# An antibody Fv against a Sphingobacteriaceae helix-turn-helix protein

The target was an HTH cro/C1-type domain-containing protein from Sphingobacteriaceae, possibly a single domain of it. The site was a mostly helical surface, rich in charged side chains, with an aromatic patch on one side and histidine-bearing loops on the other. The structures and all effects on binding described here came from computation rather than experiment.

Target sequence: MAVHQGDIIERVIRRQGHSLTDLAKLTGVNRRSIYNWFLQPKLKPENIIKIGQAIHHDFSVEFPAQFVPEDFIVPEKPAMVKEETFDAWKEKYIDLLERYNLLLRIANGEVQVPAMHLKSENSASDLIAGS

Starting Fv: VH: EVQLQESGPSLVKPSQTLSLTCSVTGDSITDYPWNWIRKFPGNKLEYMGYISFTGLTEYNPSLKSRISITRDTSKNQYYLQLNSVTTEDTATYYCARNDEDSYMQYWGQGTTLTVSS VL: DVLMTQTPLSLPVSLGDQASISCRSSQSLLYSNGNNNLEWYLQKPGQSPKLLIYKATNRFSGVPDRFSGSGSGTDFTLKISRVEAEDLGVYYCFQRRHSPFTFGAGTKLELK

Computed backbone of the complex, before any changes:
Amino acid sequence: MAVHQGDIIERVIRRQGHSLTDLAKLTGVNRRSIYNWFLQPKLKPENIIKIGQAIHHDFSVEFPAQFVPEDFIVPEKPAMVKEETFDAWKEKYIDLLERYNLLLRIANGEVQVPAMHLKSENSASDLIAGS
Amino acid sequence: EVQLQESGPSLVKPSQTLSLTCSVTGDSITDYPWNWIRKFPGNKLEYMGYISFTGLTEYNPSLKSRISITRDTSKNQYYLQLNSVTTEDTATYYCARNDEDSYMQYWGQGTTLTVSS
Amino acid sequence: DVLMTQTPLSLPVSLGDQASISCRSSQSLLYSNGNNNLEWYLQKPGQSPKLLIYKATNRFSGVPDRFSGSGSGTDFTLKISRVEAEDLGVYYCFQRRHSPFTFGAGTKLELK
Repeated sequence: MAVHQGDIIERVIRRQGHSLTDLAKLTGVNRRSIYNWFLQPKLKPENIIKIGQAIHHDFSVEFPAQFVPEDFIVPEKPAMVKEETFDAWKEKYIDLLERYNLLLRIANGEVQVPAMHLKSENSASDLIAGS
Repeated sequence: EVQLQESGPSLVKPSQTLSLTCSVTGDSITDYPWNWIRKFPGNKLEYMGYISFTGLTEYNPSLKSRISITRDTSKNQYYLQLNSVTTEDTATYYCARNDEDSYMQYWGQGTTLTVSS
Repeated sequence: DVLMTQTPLSLPVSLGDQASISCRSSQSLLYSNGNNNLEWYLQKPGQSPKLLIYKATNRFSGVPDRFSGSGSGTDFTLKISRVEAEDLGVYYCFQRRHSPFTFGAGTKLELK
């Protein structure tokens, strides 16, 4: 039985009530590209991943031979920029790298830190990027 | 300017098939989702289903065994067929088109259908 | 199916009154980008339904600014700051977050 991927993807999008304008913005393509995706019986796997990540939908449910759920986990986005400058962002990034390096040294037994477990950390597995 | 107009019988007998036409002017039905909605006596609205620009259909599960939405792109029309009607199918039927952002922006005037012996 | 509960079902007003209509959904209508997939429609006597509000809070083009939508998740409100005669009719909330899409039962805005 031939599977029409574009039809299945369109049905999911329509069932969940997503705007095609928003989907185009989130996936970085124009609306014509989205229309063309819906017409295709097979899409490039990277485009299916883009769509699923944009709408937070696990398409391994629909296409289990091609995907696993981990393909549709949205990478943790940087903290929302509250009108911060590039320099402020760079400083946060450097600070995060330094914290990570310290944790690695603690895990290897190189440093003792009595309060390290109290640090607030982001968990990539528990965060969903907004779109 | 997009305009939609419903047409069909005003009276259908129980157990028969209801057939309605939505005629579209000012745009092609090879774009956008095209919907059917009905309003019962007492003002309750029910979303019935759609046909999209690719020909994809999806129906309200409450109607799934009785409803069919089709289109004829050469006539710029889409259709509602509802089988085995009862008096509970008495309603005003609307066709409607989504805009590009999924909102039902354009509606027909509606056509009232009565199911009665 | 997502149940959409509107209150009140009938709202008698005098012209110039403020009006407030509540819509509660049995499931969250929040989309992953922070938008709520809830719409408000008005059906005036003898007319087809017309879109007033989309994404819970946005006025559709040409809708007067006396209409405002608010709420998130499961609780939503439509407010009319000063009711005019052309505002009379039946107001419906509509969700398109979950299939099948569903309407509220309607709120009839009518003169006292």

Residues are numbered sequentially along each chain, not by an antibody scheme.

In the starting model, CDR-H2 lay against target Glu10, Arg11, Arg14 and Arg15 and reached the patch formed by Tyr35, Phe38 and Leu39. CDR-H3 met target Ser19, Thr21 and Arg31, while VL covered the loop around target His18. Each variant was built on, and compared with, the best design up to that point, called the parent sequence.

## CDR-L1 and the target's histidines

VL Y31G left predicted binding about the same. The tyrosine had rested against target His18 and hydrogen-bonded to it, whereas glycine made no lasting contact. The tyrosine therefore seemed to bring little net benefit despite its place in the interface. The parent sequence stayed as it was.

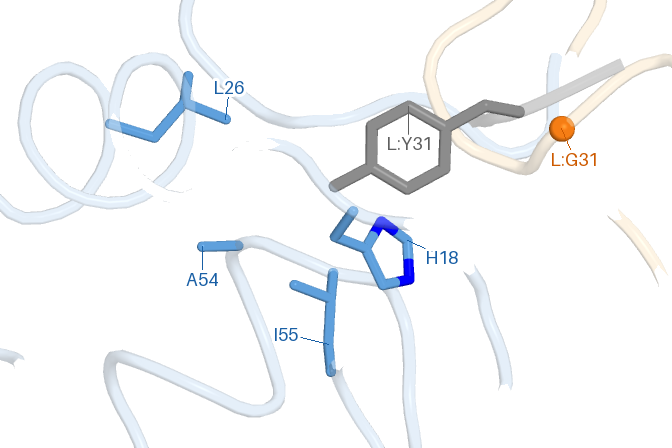
VL Y31G near target His18, Leu26 and Ile55, with the old side chain in gray, the new one in orange and target residues in blue. Only one of the repeated predictions is pictured each time, with dashes for its possible hydrogen bonds; a bond that most other predictions lack is treated as absent in the text.

VL Y31H outperformed the parent sequence in silico and was carried forward. Histidine stayed against target His18, also reached His56, and hydrogen-bonded to Gln16 instead of His18. The pose shifted, separating VH Thr54 from target Phe38 and breaking the bond from VL Asn37 to the target Gly17 backbone. A compact ring that can donate or accept hydrogen bonds may have suited this polar corner better than tyrosine.

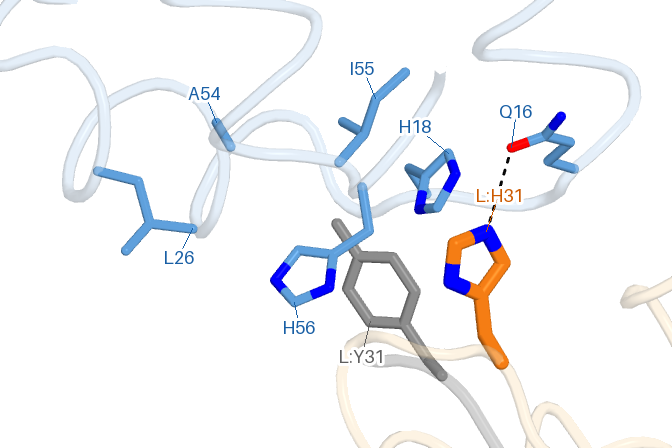
VL Y31H with target Gln16, His18 and His56.

## VH along the arginine-rich helix

With VH E58Q, predicted binding was far weaker, and the replacement was dropped. The glutamate had formed salt bridges with target Arg11 and Arg15. The variant could not be placed reliably on the target, so its contacts were unknown. Because glutamine keeps nearly the same shape without the charge, lost electrostatic pairing was the likely cause.

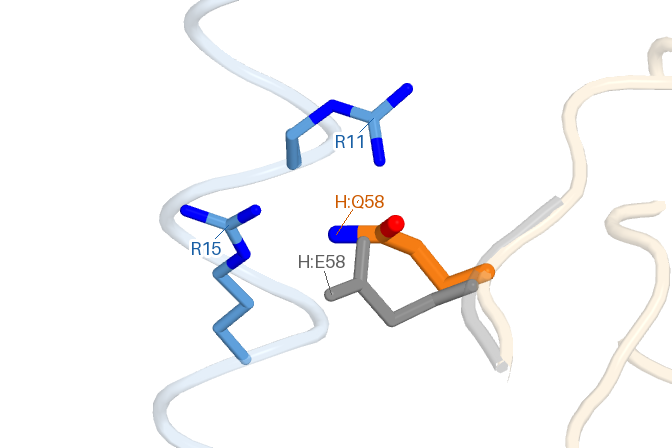
VH E58Q, laid onto the earlier design's pose, beside target Arg11 and Arg15.

VH P33Y, in CDR-H1, gave higher predicted affinity and entered the parent sequence. Proline had touched only target Arg14; tyrosine kept that contact and also lay against Glu10, hydrogen-bonding to it. As the pose moved, VH Asn35, Tyr47 and Asn98 gained hydrogen bonds to target Arg14, while VL gave up some contact with target Gln16 and Gly17. The benefit could have come from the tyrosine itself or from this wider rearrangement.

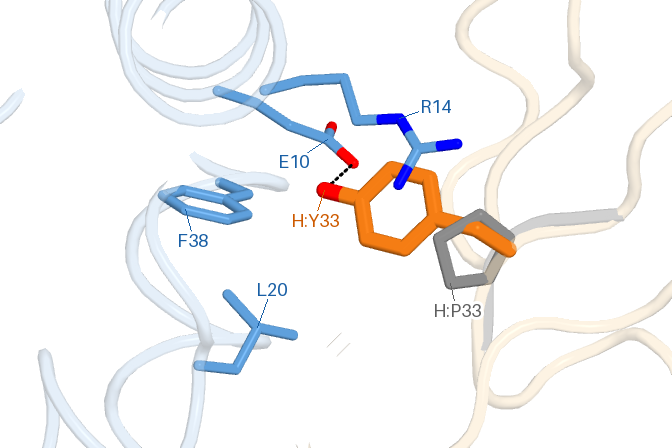
VH P33Y near target Glu10 and Arg14, with the old binder laid onto the new pose.

## The CDR-H2 and CDR-L1 flanks

Combining VH F53Y, VH T54S and VL H31G made the modelled interaction weaker, and none was retained. VH Tyr53 stayed on target Tyr35 and bonded to its backbone, but exchanged contact with Leu20 and Phe38 for Glu10 and Leu39. VH Ser54 kept the hydrogen bond to target Glu10 without threonine's packing against Leu39. VL Gly31 lost the histidine's hold on target Gln16 and His18, and the pose shifted. Removing the histidine was a plausible cause given the earlier variants, though this one did not isolate it.

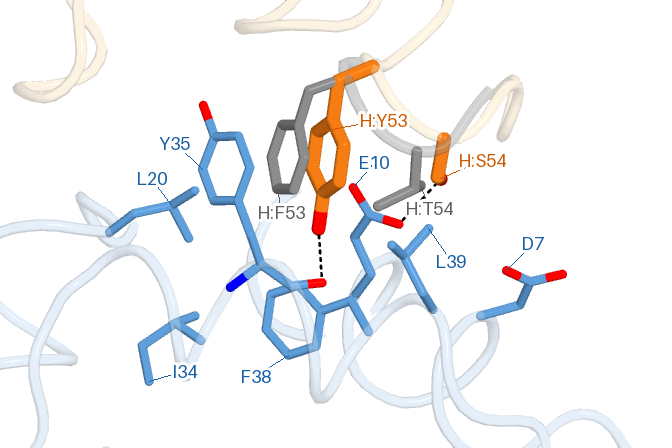
VH F53Y and T54S with target Glu10, Tyr35, Phe38 and Leu39.

The pair VL H31D and VL N33D underperformed in silico and was set aside. VL Asp31 only grazed target His18, where histidine had hydrogen-bonded to both His18 and the Gln16 backbone. VL position 33 remained marginal, brushing target Leu26 instead of Asp22. In the shifted pose, VL Ser32 gained a bond to the target Ile55 backbone and VH Glu100 lost one to target Thr21. Loss of the ring probably mattered, and added negative charge near target Asp22 may have contributed.

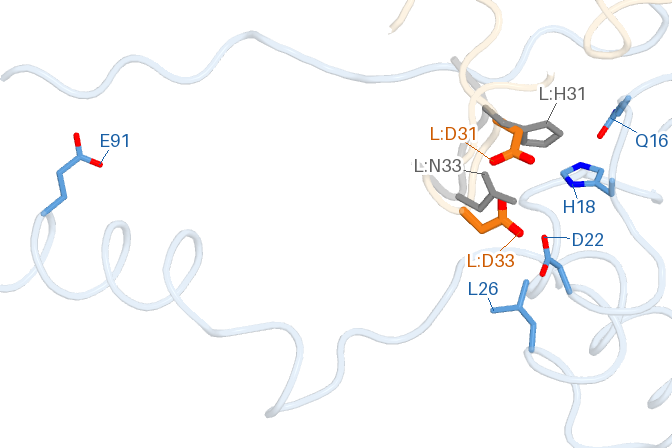
VL H31D and N33D among target Gln16, His18, Asp22 and Leu26.

For VH S52A with VL G34H, the predicted effect was neutral, leaving the parent sequence unchanged. Alanine gave up the serine's hydrogen bond to target Glu10, and VL position 34 had no stable contact as either residue. The serine's bond appeared dispensable here, perhaps because VH Tyr33 and Thr54 also served that carboxylate.

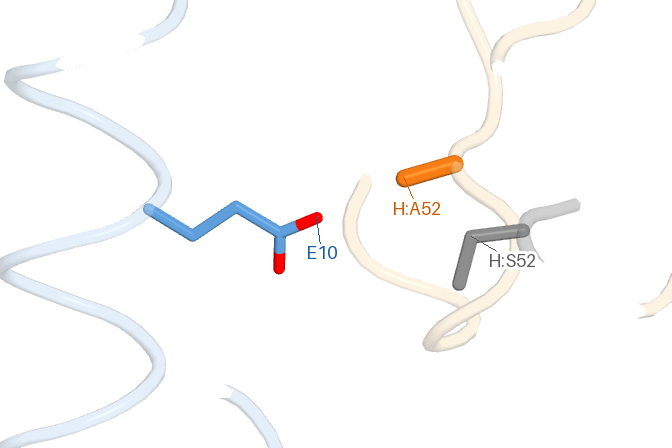
VH S52A beside target Glu10.

Predicted affinity was much lower for VH L56F with VL S32D, and both were discarded. VH Leu56 had lain across target Asp7, Glu10 and Arg11, but phenylalanine missed Glu10. VL position 32 touched target His56 before and after, and VH Asp101 gained a bond to target Ser19. These modest changes did not explain so large a drop or show which replacement caused it.

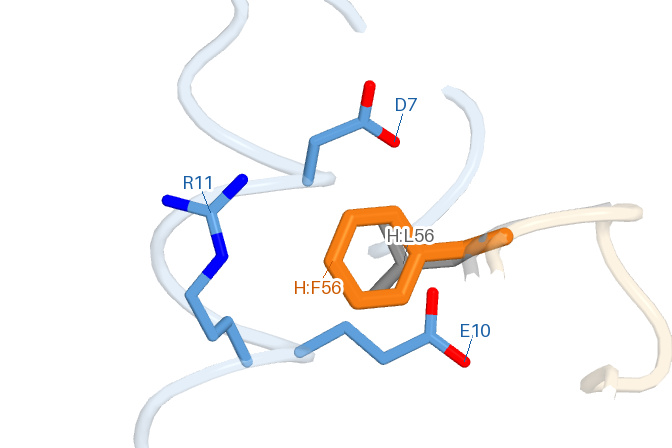
VH L56F against target Asp7, Glu10 and Arg11.

A variant carrying VH D31Y and VH E58Q underperformed by a wide margin in silico and was not kept. In the parent sequence, VH Asp31 in CDR-H1 had touched and hydrogen-bonded to target Tyr35, and VH Glu58 had paired with target Arg15. No dependable pose emerged for the variant. Since E58Q alone had behaved the same way, little could be concluded about D31Y.

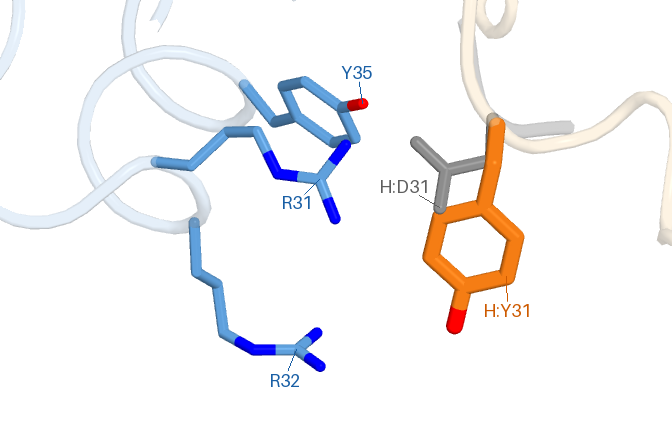
VH D31Y, laid onto the earlier design's pose, near target Arg31, Arg32 and Tyr35.

## CDR-H3 and its neighbours

VH E100M and VH S102G together made the modelled interaction stronger, and both were carried forward. The glutamate's salt bridge to target Arg31 disappeared, but methionine settled against target Leu20, Thr21, Arg31 and Tyr35, with main-chain hydrogen bonds to Leu20 and Thr21. Glycine lost the serine's contact with target Ser19, which now bonded to VH Asp101, and VH Glu58 regained its salt bridge to target Arg11. A flexible nonpolar side chain may have been worth more here than the ion pair, although glycine could also have helped by letting the loop adjust.

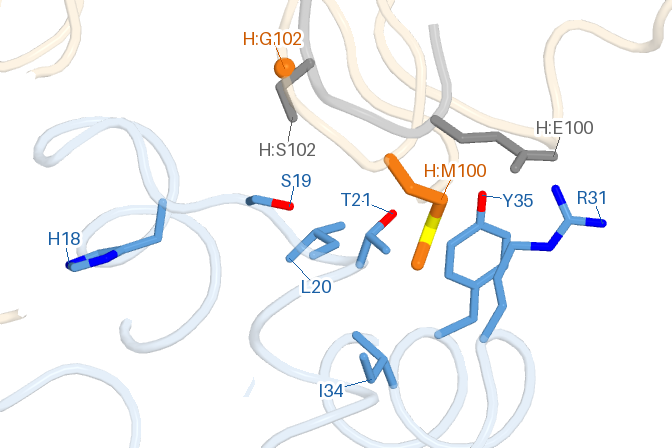
VH E100M and S102G with target Ser19, Leu20, Thr21, Arg31 and Tyr35.

The predicted effect of VH L56Y, VH D101N and VL R96N was strongly negative, so the parent sequence stood. VH Leu56 had covered target Asp7, Glu10 and Arg11, VH Asp101 had hydrogen-bonded to target Ser19 and Thr21, and VL Arg96 had bonded to the target Gly17 backbone. The variant's placement was too uncertain to show what survived. An aromatic residue at VH 56 had again accompanied a large loss, but again alongside other replacements.

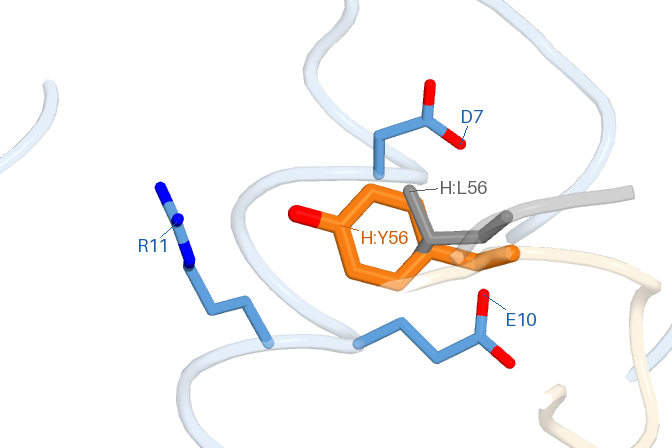
VH L56Y with target Asp7, Glu10 and Arg11.

## Around target Arg14 and the aromatic patch

VH Y50W made no clear difference to predicted affinity and was not adopted. Either ring lay against target Arg14, as aromatic side chains often do with arginine. Elsewhere, CDR-L1 rearranged its contacts with target His18 and His56, and VL Arg96 came close to the like-charged target Arg14. The larger ring seemed to be tolerated without net gain.

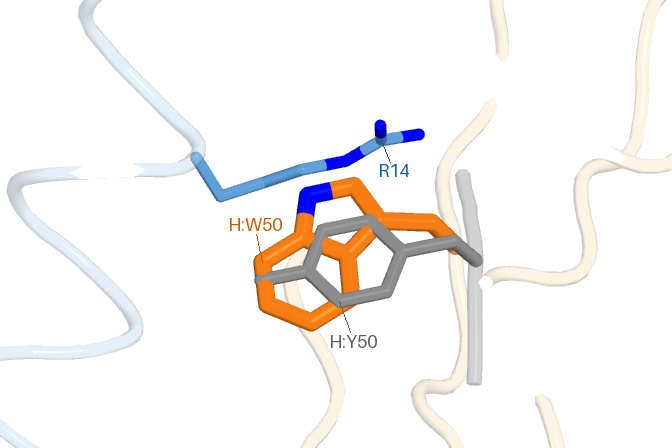
VH Y50W against target Arg14.

Predicted binding was stronger with VH Y33V, VH T54S and VH N98S, and this variant became the parent sequence. Valine kept the contact with target Arg14 but not Glu10. VH Ser54 still hydrogen-bonded to target Glu10 while leaving Phe38 and Leu39, and VH Phe53 gained contact with that leucine. Hydrogen bonds to target Arg14 from VH positions 35, 47 and 98 were lost. With contacts mostly removed, the gain had no clear explanation; smaller side chains may have eased crowding, but none could be credited alone.

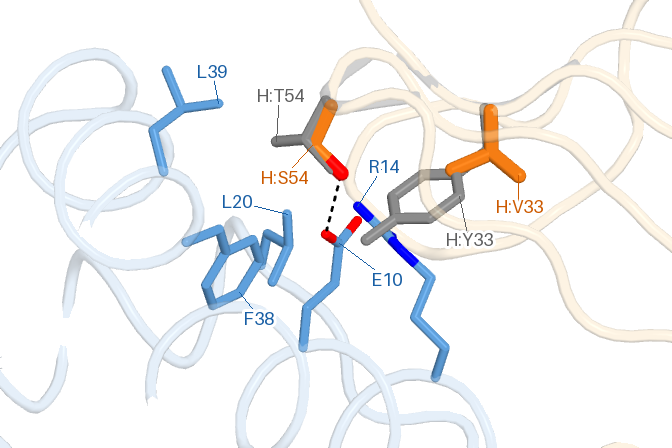
VH Y33V and T54S near target Glu10, Arg14, Phe38 and Leu39.

VH F53R lowered predicted affinity and was rejected. Phenylalanine had spanned target Tyr35, Phe38 and Leu39, whereas arginine reached only Tyr35. Nearby, VH Asp31 lost its salt bridge to target Arg31 and its contacts with target Tyr35. A charged, flexible side chain was probably a poor cover for this largely nonpolar patch.

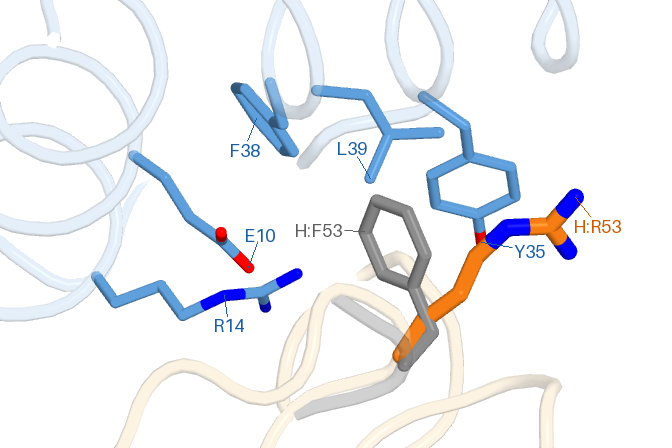
VH F53R facing target Tyr35, Phe38 and Leu39.

## The interface as a whole

The best design carried VH P33V, T54S, N98S, E100M and S102G together with VL Y31H. It far outperformed the starting Fv in silico, and its interface was predicted with confidence.

Final Fv: VH: EVQLQESGPSLVKPSQTLSLTCSVTGDSITDYVWNWIRKFPGNKLEYMGYISFSGLTEYNPSLKSRISITRDTSKNQYYLQLNSVTTEDTATYYCARSDMDGYMQYWGQGTTLTVSS VL: DVLMTQTPLSLPVSLGDQASISCRSSQSLLHSNGNNNLEWYLQKPGQSPKLLIYKATNRFSGVPDRFSGSGSGTDFTLKISRVEAEDLGVYYCFQRRHSPFTFGAGTKLELK

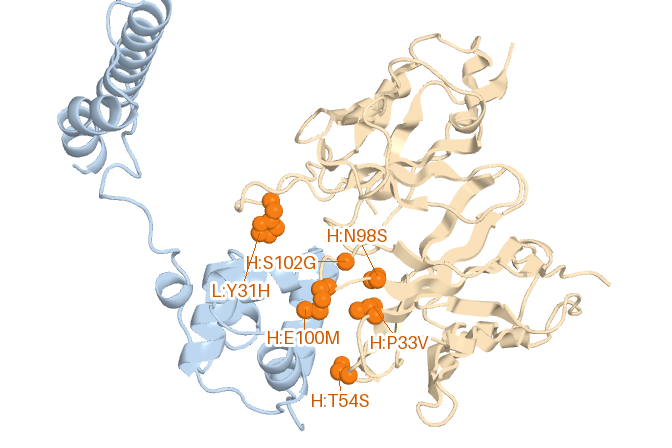
The whole final complex, with the target in pale blue, the binder in pale orange and side chains that differ from the start as orange spheres.

The predictions most clearly favored a negative charge at VH 58 facing target Arg11 and Arg15, phenylalanine at VH 53 over target Tyr35, Phe38 and Leu39, and histidine at VL 31 among target Gln16, His18 and His56. On the less direct evidence of combined replacements, they also favored methionine at VH 100 with glycine at VH 102, small side chains at VH 33, 54 and 98, and keeping VH Leu56, VH Asp101 and VL Arg96. VH 50 accepted either tyrosine or tryptophan against target Arg14, and VH 52 appeared not to need its hydroxyl.

The predictions disfavored neutralizing VH 58 and placing arginine on the aromatic patch. More tentatively, they argued against aromatic rings at VH 56 and added aspartates in CDR-L1. Overall, they favored charge matched to the arginine-rich helix and well-fitting nonpolar side chains around target Tyr35 over simply accumulating hydrogen bonds.